The target is a type II toxin-antitoxin system HicB family antitoxin from Oscillatoriophycideae.

Target sequence: MKNMMEYKGYFASVSYSDEDNIFYGKVEYIRSLISFEGNDVTSLRLNFQEAVDDYITMCEEKGIEPEKSFEGSFKVKTDK

Starting nanobody, numbered sequentially along the chain: EVQLVESGGGLVQAGGSLRLSCVASGITVSTALLAWYRQPPGNERDWVATIRGGSKIHADSVKGRFTVSRDNAKNTLYLQMNSLEPEDTATYYCWDKRSNIWGQGTLVTVSS

Co-folded model of the target and the binder:
């Protein structure tokens, strides 16, 4: 676990924008762009989780399989 | 009670840009889950982008070219479309998840 949040098998990077004075992130290892921002860690985490839930729900409603994160490759890359 | 009104569609050349607007009433855009969908001629409605609170989701087919955003003071949702391709030709709809209300749509035609 290297500065990433995890929810339902999705992983997200976390960054800080000094210019905008805000935390932001995106879900890694998928082709869709899922991004989020928050003024603090609590709101950032909630927005990440909501975005993942919304993505999954939208896929289910359309009858498509949600993209999955890279299997195994992520764990190898983050063991440092 | 909920109304969504799209505008900004039109004819544009490939490579061009357009900004679509969706003016909302009966909901508060800053807290709503709102989305853009599009329906190409003869095809099913396809998801484009979603915005809720502090998060945005873009479909792979439009990421890097389209950006969803909003103006909370005007209670308006936007879709900035850049690098348009003929395959982007469709009627674009905004949608509010909680009410399950759709706008009437705005037609975007991209010529080659």
């Amino acid at each position: 676990m290297k500065n990433m949040m995890e929810y339902k098998g999705y992983f997200a990077s976390v960054s800080y924008s000094d210019e905008d004075n805000i935390f932001y992130g995106k879900v890694e290892y998928i082709r869709s762009l899922i991004s989020f921002e928050g003024n603090d860690v609590t709101s950032l985490r909630l927005n990440f989780q909501e975005a993942v839930d919304d993505y999954i729900t939208m896929c289910e409603e359309k009858g498509i399989e949600p993209e999955k994160s890279f299997e195994g490759s992520f764990k190898v890359k983050t063991d440092k | 009670e909920v109304q969504l009104v799209e505008s900004g569609g039109g004819l544009v050349q490939a490579g061009g840009s357009l900004r679509l607007s969706c003016v909302a009433s009966g909901i508060t855009v800053s807290t709503a889950l709102l989305a853009w969908y599009r329906q190409p001629p003869g095809n099913e409605r396809d998801w484009v982008a979603t915005i809720r609170g502090g998060s945005k989701i873009h479909a792979d087919s439009v990421k890097g070219r389209f950006t969803v955003s909003r103006d909370n003071a005007k209670n308006t949702l936007y879709l900035q479309m850049n690098s348009l391709e003929p395959e982007d030709t469709a009627t674009y709809y905004c949608w509010d998840k909680r009410s399950n209300i759709w706008g009437q749509g705005t037609l975007v035609t991209v010529s080659s």

All structures and binding effects described here were computed, and would need to be confirmed by experiment.

Trial 1 mutated the binder's Ser55 to Val in CDR2, where the serine rested against target Phe36. The short version: likely worse binding. The variant could not be placed reliably on the target, so its contacts were unknown, but a branched side chain may have fitted this site less well than serine. The starting design remained the template, the best design so far and the basis for the next trial.

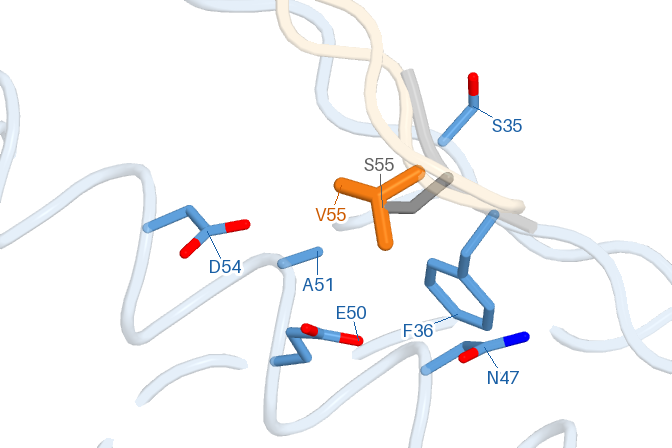
Ser55 to Val near target Phe36 and Ala51, with the old side chain gray, the new one orange and target residues blue. In every panel, a dashed line is a polar contact in that particular model; only those that persist from model to model count as bonds in the text.

Trial 2 combined Arg52 to Ile in CDR2 with Lys97 to Asp in CDR3. Arg52 formed salt bridges with target Glu50 and Asp54, while Lys97 only grazed target Thr57 and Glu61. The pair probably impaired binding severely. No dependable bound structure emerged. Both mutations removed positive charge facing an acidic helix, a plausible cause, although their effects could not be separated.

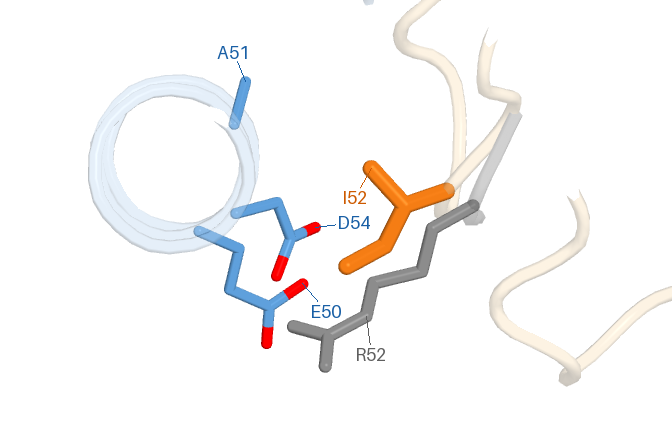
Arg52 to Ile, overlaid on the template's pose beside target Glu50, Ala51 and Asp54.

Trial 3 changed the binder's Leu33 to Arg in CDR1, where the leucine lay against target Asp54. In this variant, the predicted bond with the target was weaker than in the template. Its position on the target was uncertain. A nearby acid was apparently not enough to favor arginine, perhaps because the long side chain could not reproduce leucine's fit.

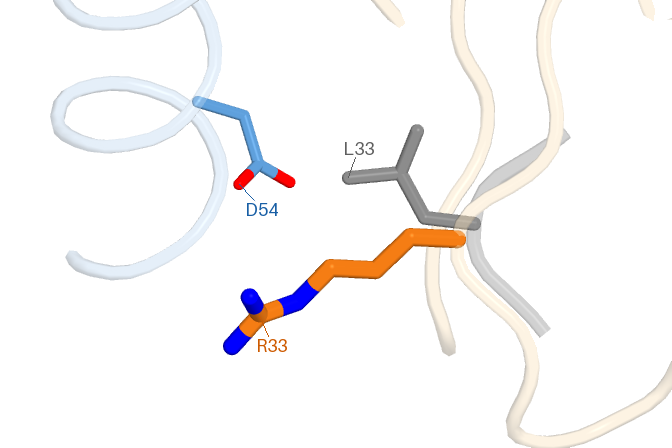
Binder Leu33 to Arg beside target Asp54.

Trial 4 paired Ser55 to Thr with Lys56 to Gly. Ser55 touched target Phe36, and the backbone of Lys56 was hydrogen-bonded to that of Ser35 in a target strand. With both in place, the binder was predicted to underperform the template by a wide margin. The modelled complex was unreliable. Glycine may have loosened the paired backbone, threonine may have fitted poorly as the similarly shaped valine seemed to, or both.

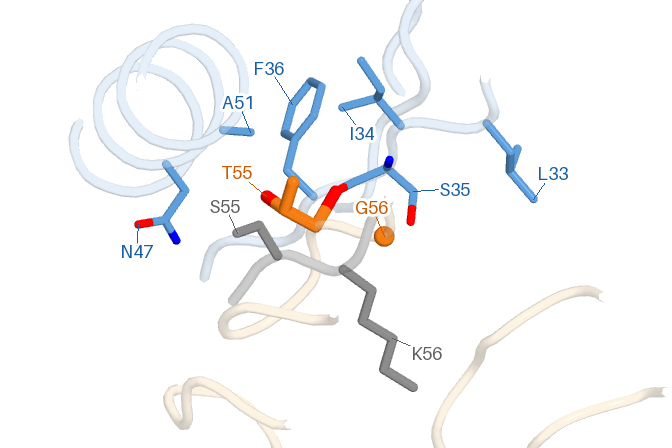
Ser55 to Thr and Lys56 to Gly near target Ile34, Ser35 and Phe36.

Trial 5 made Ile57 to Tyr in CDR2 and Trp95 to Ile in CDR3. Ile57 nestled among target Ile34, Ala51 and Tyr55, whereas Trp95 only brushed target Glu61. Introduced together, the mutations were a large setback for predicted binding. No clear binding mode was found. Tyrosine might have been too bulky for the hydrophobic site between strand and helix, though losing the tryptophan could also have mattered.

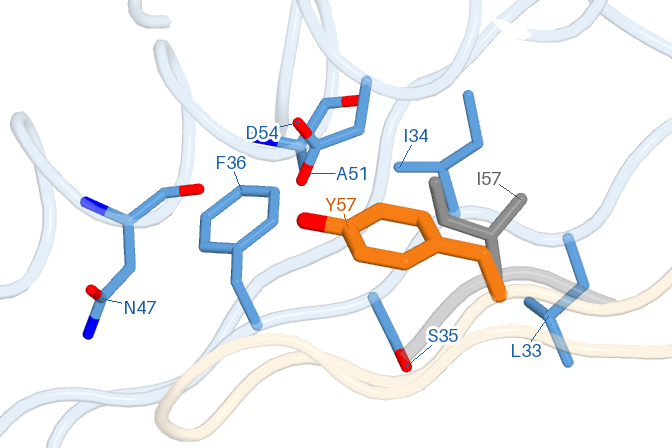
Ile57 to Tyr, overlaid on the template's pose near target Ile34, Ala51 and Asp54.

Trial 6 introduced Gly54 to Tyr in CDR2 and Lys97 to Arg. Gly54 shared a backbone hydrogen bond with target Glu37, and Lys97 scarcely reached target Thr57 and Glu61. The computed outcome was a gain in binding. Tyr54 kept the backbone bond and added packing against target Asn47, while Arg97 formed a salt bridge with target Glu61. Either addition could have helped, and both were carried forward in the new template.

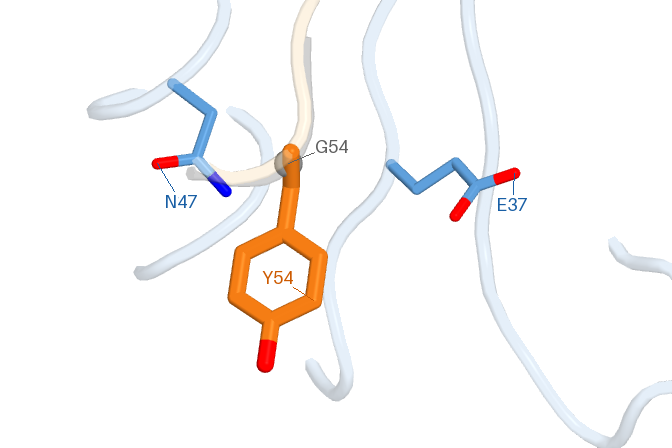
Gly54 to Tyr beside target Glu37 and Asn47.

Trial 7 changed the binder's Leu33 to Gln and Ile57 to Glu. The leucine contacted target Asp54, and the isoleucine target Ile34 and Tyr55. In short, binding was likely much worse. The variant had no trustworthy placement. Two hydrophobic side chains had become polar, and burying a glutamate against nonpolar residues near an acidic helix would be expected to be costly.

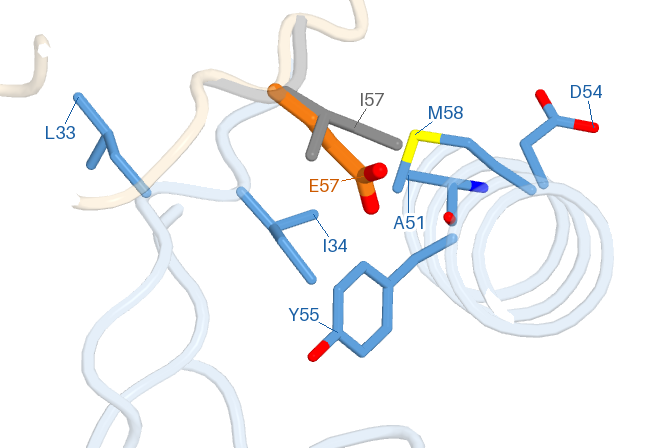
Ile57 to Glu, overlaid on the template's pose near target Ile34, Asp54 and Tyr55.

Trial 8 combined the binder's Leu33 to Phe with Ser55 to Glu, replacing residues that touched target Asp54 and Phe36, respectively. These mutations probably impaired binding greatly. The new contacts could not be established. Both side chains had grown, so crowding was a possible cause, as was repulsion between the new glutamate and target Glu50.

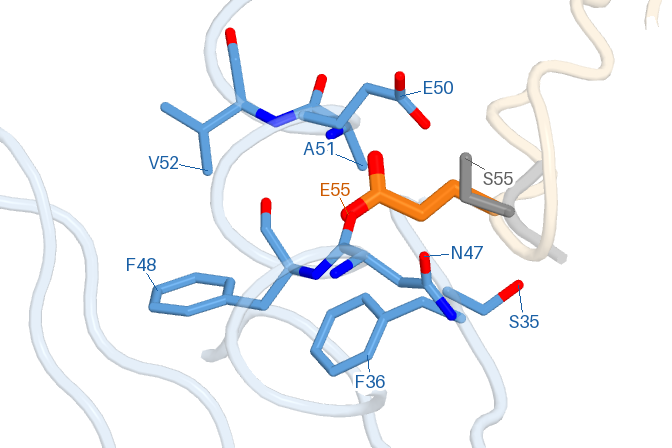
Ser55 to Glu, overlaid on the template's pose near target Phe36, Glu50 and Ala51.

Trial 9 made Gly53 to Arg in CDR2 and Arg98 to Ala in CDR3. Neither original residue had a consistent contact with the target. In this variant, the modelled bond with the target was stronger than in the template. The new residues made no lasting contact either, and binder Arg52 lost its packing against target Asp54, so the contacts did not explain the gain. Both mutations entered the template.

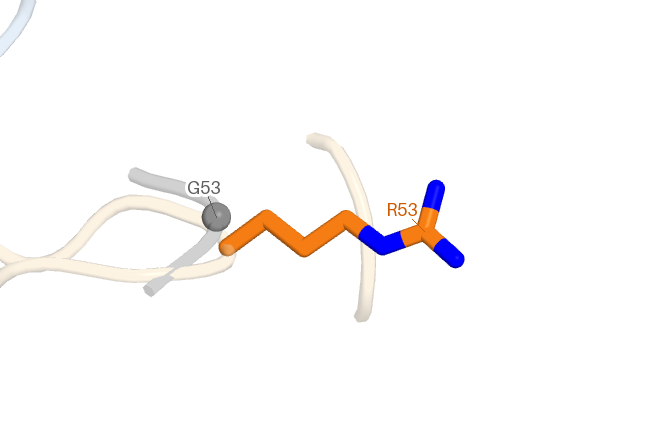
Gly53 to Arg, with no target residue near enough to be drawn.

Trial 10 mutated Arg52 to His. The arginine lay against target Glu50 and formed salt bridges with it and with target Asp54. With histidine in place, the binder was predicted to outbind the template. His52 packed against both acids and hydrogen-bonded to Asp54, while binder Ser55 gained contact with target Ala51. A compact polar ring seemingly fitted the helix well enough to outweigh the lost salt bridges. This variant became the template.

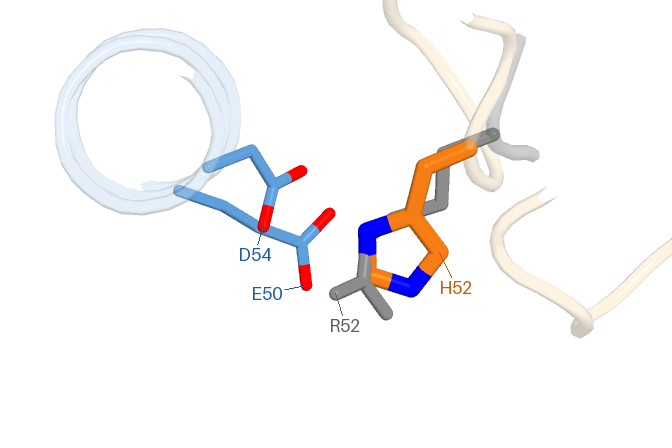
Arg52 to His beside target Glu50 and Asp54.

Trial 11 paired Arg53 to Glu with Tyr54 to Asp. By now Arg53 formed a salt bridge with target Glu50, and Tyr54 touched target Glu37 and Asn47 while keeping its backbone bond. Introduced into this binder, the pair was a major setback for computed binding. No convincing complex resulted. Placing acids opposite target Glu50 and Glu37 probably caused repulsion, on top of removing the salt bridge and the aromatic packing.

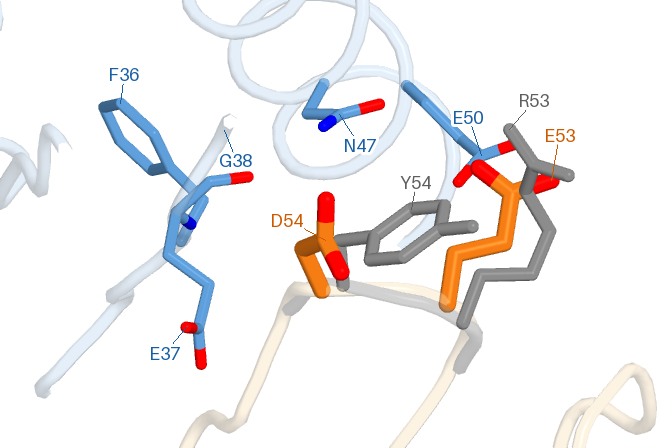
Arg53 to Glu and Tyr54 to Asp, overlaid on the template's pose near target Glu37, Asn47 and Glu50.

Trial 12 made His52 to Asp and Lys56 to Val. His52 engaged target Glu50 and Asp54, and Lys56 paired with the backbone of target Ser35. The predicted outcome was a large loss of binding. Asp52 touched target Met58 but sat close to the like charge of target Asp54, and Val56 only skimmed target Leu33. Despite new contacts with target Lys62 and Glu50, the backbone bonds to target Ser35 and Glu37 disappeared, as did packing by binder Leu33 and Ser55. Repulsion, the valine or both may have pulled CDR2 away from the strand.

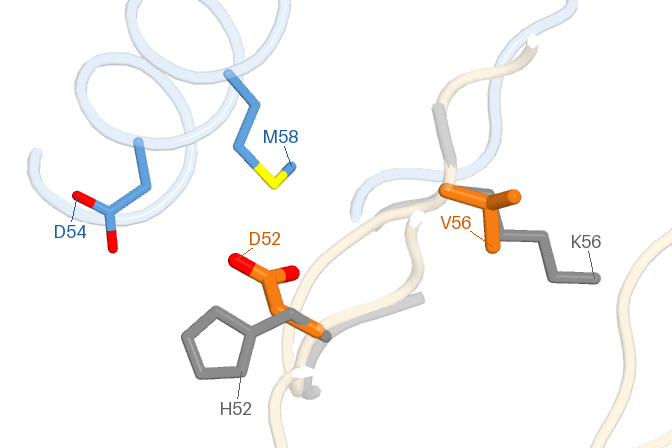
His52 to Asp and Lys56 to Val with target Asp54 and Met58, the template overlaid on the variant's pose.

Trial 13 combined Tyr54 to Arg with Ser55 to Ala. Tyr54 lay against target Glu37 and Asn47, and Ser55 against target Phe36 and Ala51. The short version for this pair: likely worse binding. Arg54 preserved the tyrosine's contacts and added a salt bridge with Glu37, while Ala55 kept Ala51 but lost Phe36. The added charge pair apparently did not make up for losing the aromatic ring, the serine hydroxyl or both.

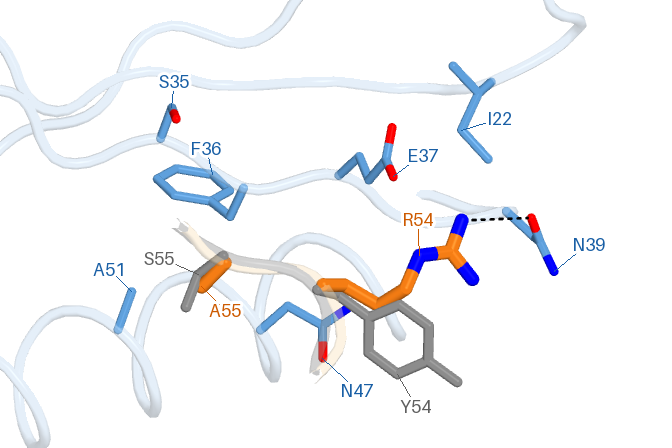
Tyr54 to Arg and Ser55 to Ala near target Phe36, Glu37, Asn47 and Ala51.

Trial 14 changed the binder's Leu33 to Val and Ser55 to Asn. The leucine touched target Asp54, and the serine target Phe36 and Ala51. Together the mutations probably impaired binding. The shorter Val33 no longer held any contact, and Asn55 stayed against Ala51 but exchanged Phe36 for a hydrogen bond to target Glu50. Lost packing at either position may have outweighed that bond.

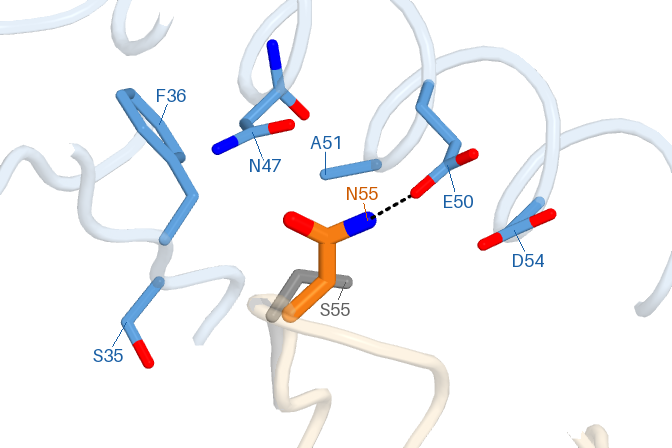
Ser55 to Asn near target Phe36, Glu50 and Ala51.

Trial 15 mutated Tyr54 to Leu alone, replacing the ring that lay against target Glu37 and Asn47. In this variant, the computed bond with the target was weaker than in the template. Leu54 retained both the backbone bond and the packing with Glu37 but did not reach Asn47. This suggested that tyrosine's larger side chain contributed in its own right.

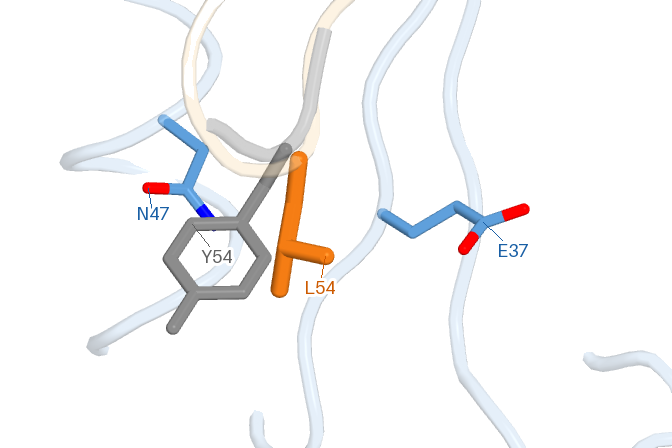
Tyr54 to Leu beside target Glu37 and Asn47.

Trial 16 paired Tyr54 to Arg with Arg97 to His. Tyr54 contacted target Glu37 and Asn47, while Arg97, in this template, only lightly touched target Asp54, Thr57 and Glu61. With both in place, the modelled binder appeared to underperform the template. Arg54 again kept the tyrosine's contacts and added a salt bridge with Glu37, and His97 packed against and hydrogen-bonded to Glu61. These contacts did not account for the loss, although both variants carrying Arg54 had now fallen short.

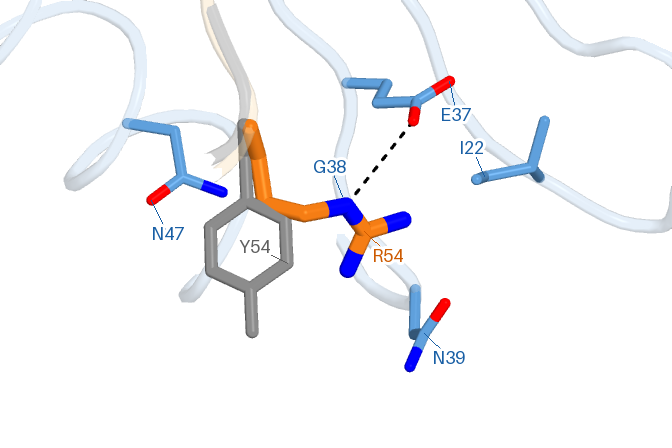
Tyr54 to Arg near target Glu37, Asn39 and Asn47.

Trial 17 changed Thr28 to Asp at a CDR1 position with no regular target contact. Introduced into this binder, the mutation was roughly neutral for predicted binding. Asp28 also stayed clear of the target, which presumably made its charge tolerable. The template kept Thr28.

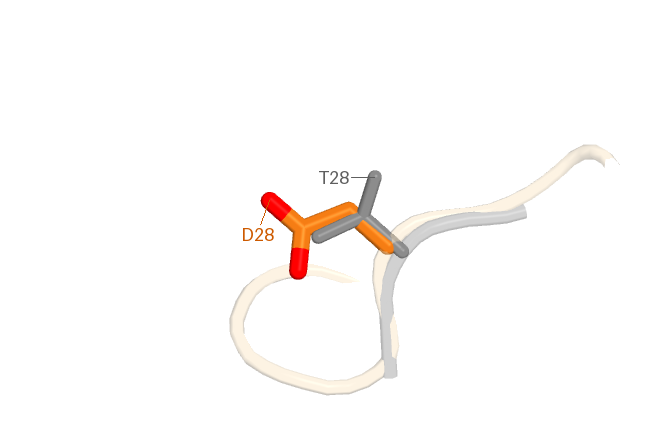
Thr28 to Asp, with no target residue near enough to be drawn.

Trial 18 made Thr50 to Val and Lys56 to Thr, both in CDR2. Thr50 made only glancing contact with target Met58, and Lys56 was backbone-bonded to target Ser35. The predicted outcome was a gain in binding. Val50 packed against Met58, and Thr56 preserved the backbone bond. In the binder's framework, Tyr37 also reached Met58, and Asp46 gained packing and a salt bridge with target Lys62. Valine plausibly gave the methionine a better nonpolar partner, while threonine may have steadied the strand conformation. Both were carried into the template.

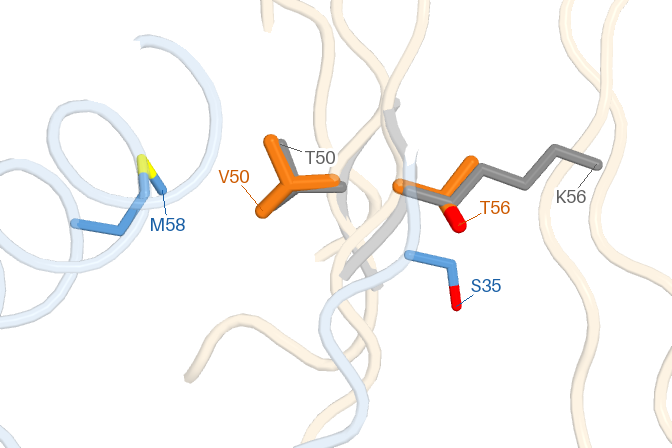
Thr50 to Val and Lys56 to Thr with target Met58 and Ser35.

Trial 19 mutated Ile57 to Lys, where the isoleucine sat against target Ile34, Asp54 and Tyr55. In short, binding was likely far worse, and the template was retained. The variant could not be positioned with any certainty. Together with the paired trials involving tyrosine and glutamate, this single mutation suggested that the site needed a hydrophobic side chain of moderate size, despite the acid nearby.

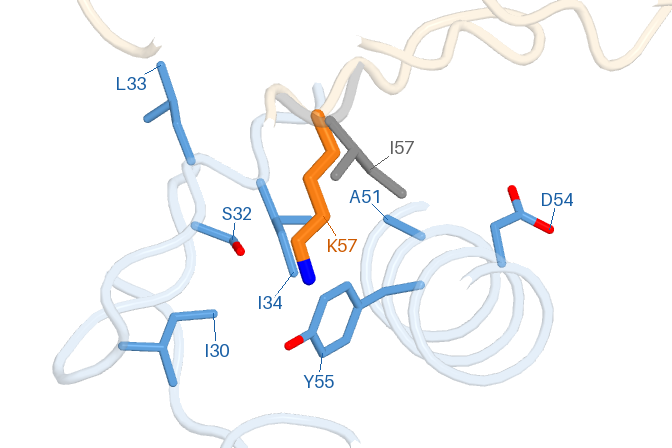
Ile57 to Lys, overlaid on the template's pose near target Ile34, Asp54 and Tyr55.

The best design was the template from trial 18, which had a confidently modelled interface and was predicted to bind far better than the starting nanobody. It carried Thr50 to Val, Arg52 to His, Gly53 to Arg, Gly54 to Tyr, Lys56 to Thr, Lys97 to Arg and Arg98 to Ala.

Final sequence: EVQLVESGGGLVQAGGSLRLSCVASGITVSTALLAWYRQPPGNERDWVAVIHRYSTIHADSVKGRFTVSRDNAKNTLYLQMNSLEPEDTATYYCWDRASNIWGQGTLVTVSS

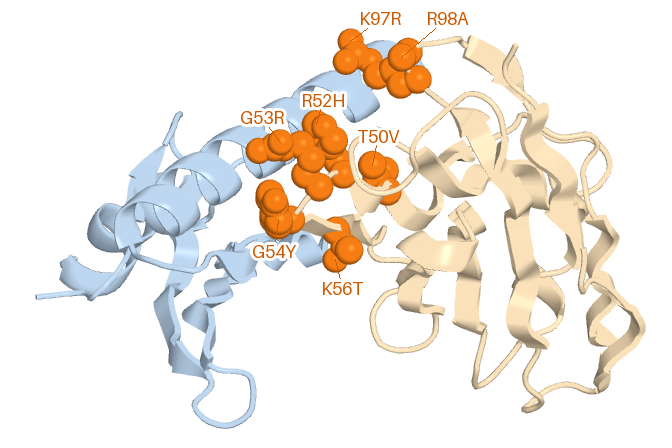
The final complex, with the target pale blue, the binder pale orange and side chains that differ from the start shown as orange spheres.

Against this target, the predictions favored a binder whose CDR2 paired with the strand and packed against the neighboring helix. The backbones of binder positions 54, 56 and 58 bonded to target Glu37, Ser35 and Leu33. Along that stretch, the preferred side chains were an aromatic tyrosine at 54, a small serine at 55 and a hydrophobic isoleucine at 57, with threonine or lysine at 56 preserving the pairing.

On the helix, the favored design set His52 and Leu33 against target Asp54, and offered Arg53 and Arg97 to target Glu50 and Glu61. It surrounded target Met58 with the nonpolar surfaces of Val50, Tyr37, Trp47 and Trp95. Its interface acids, Asp46 and Asp60, faced the target's basic Lys62 and Arg31.

The predictions disfavored charge at binder position 57 and every variant that replaced binder Leu33 or Ser55. Variants placing acids at binder positions 52 to 55 or 97, or glycine or valine at 56, also fared badly, although those mutations were tested only in pairs. Positive charge was no general remedy for this acidic surface: close fit and intact backbone pairing appeared to matter more for predicted binding than an extra salt bridge.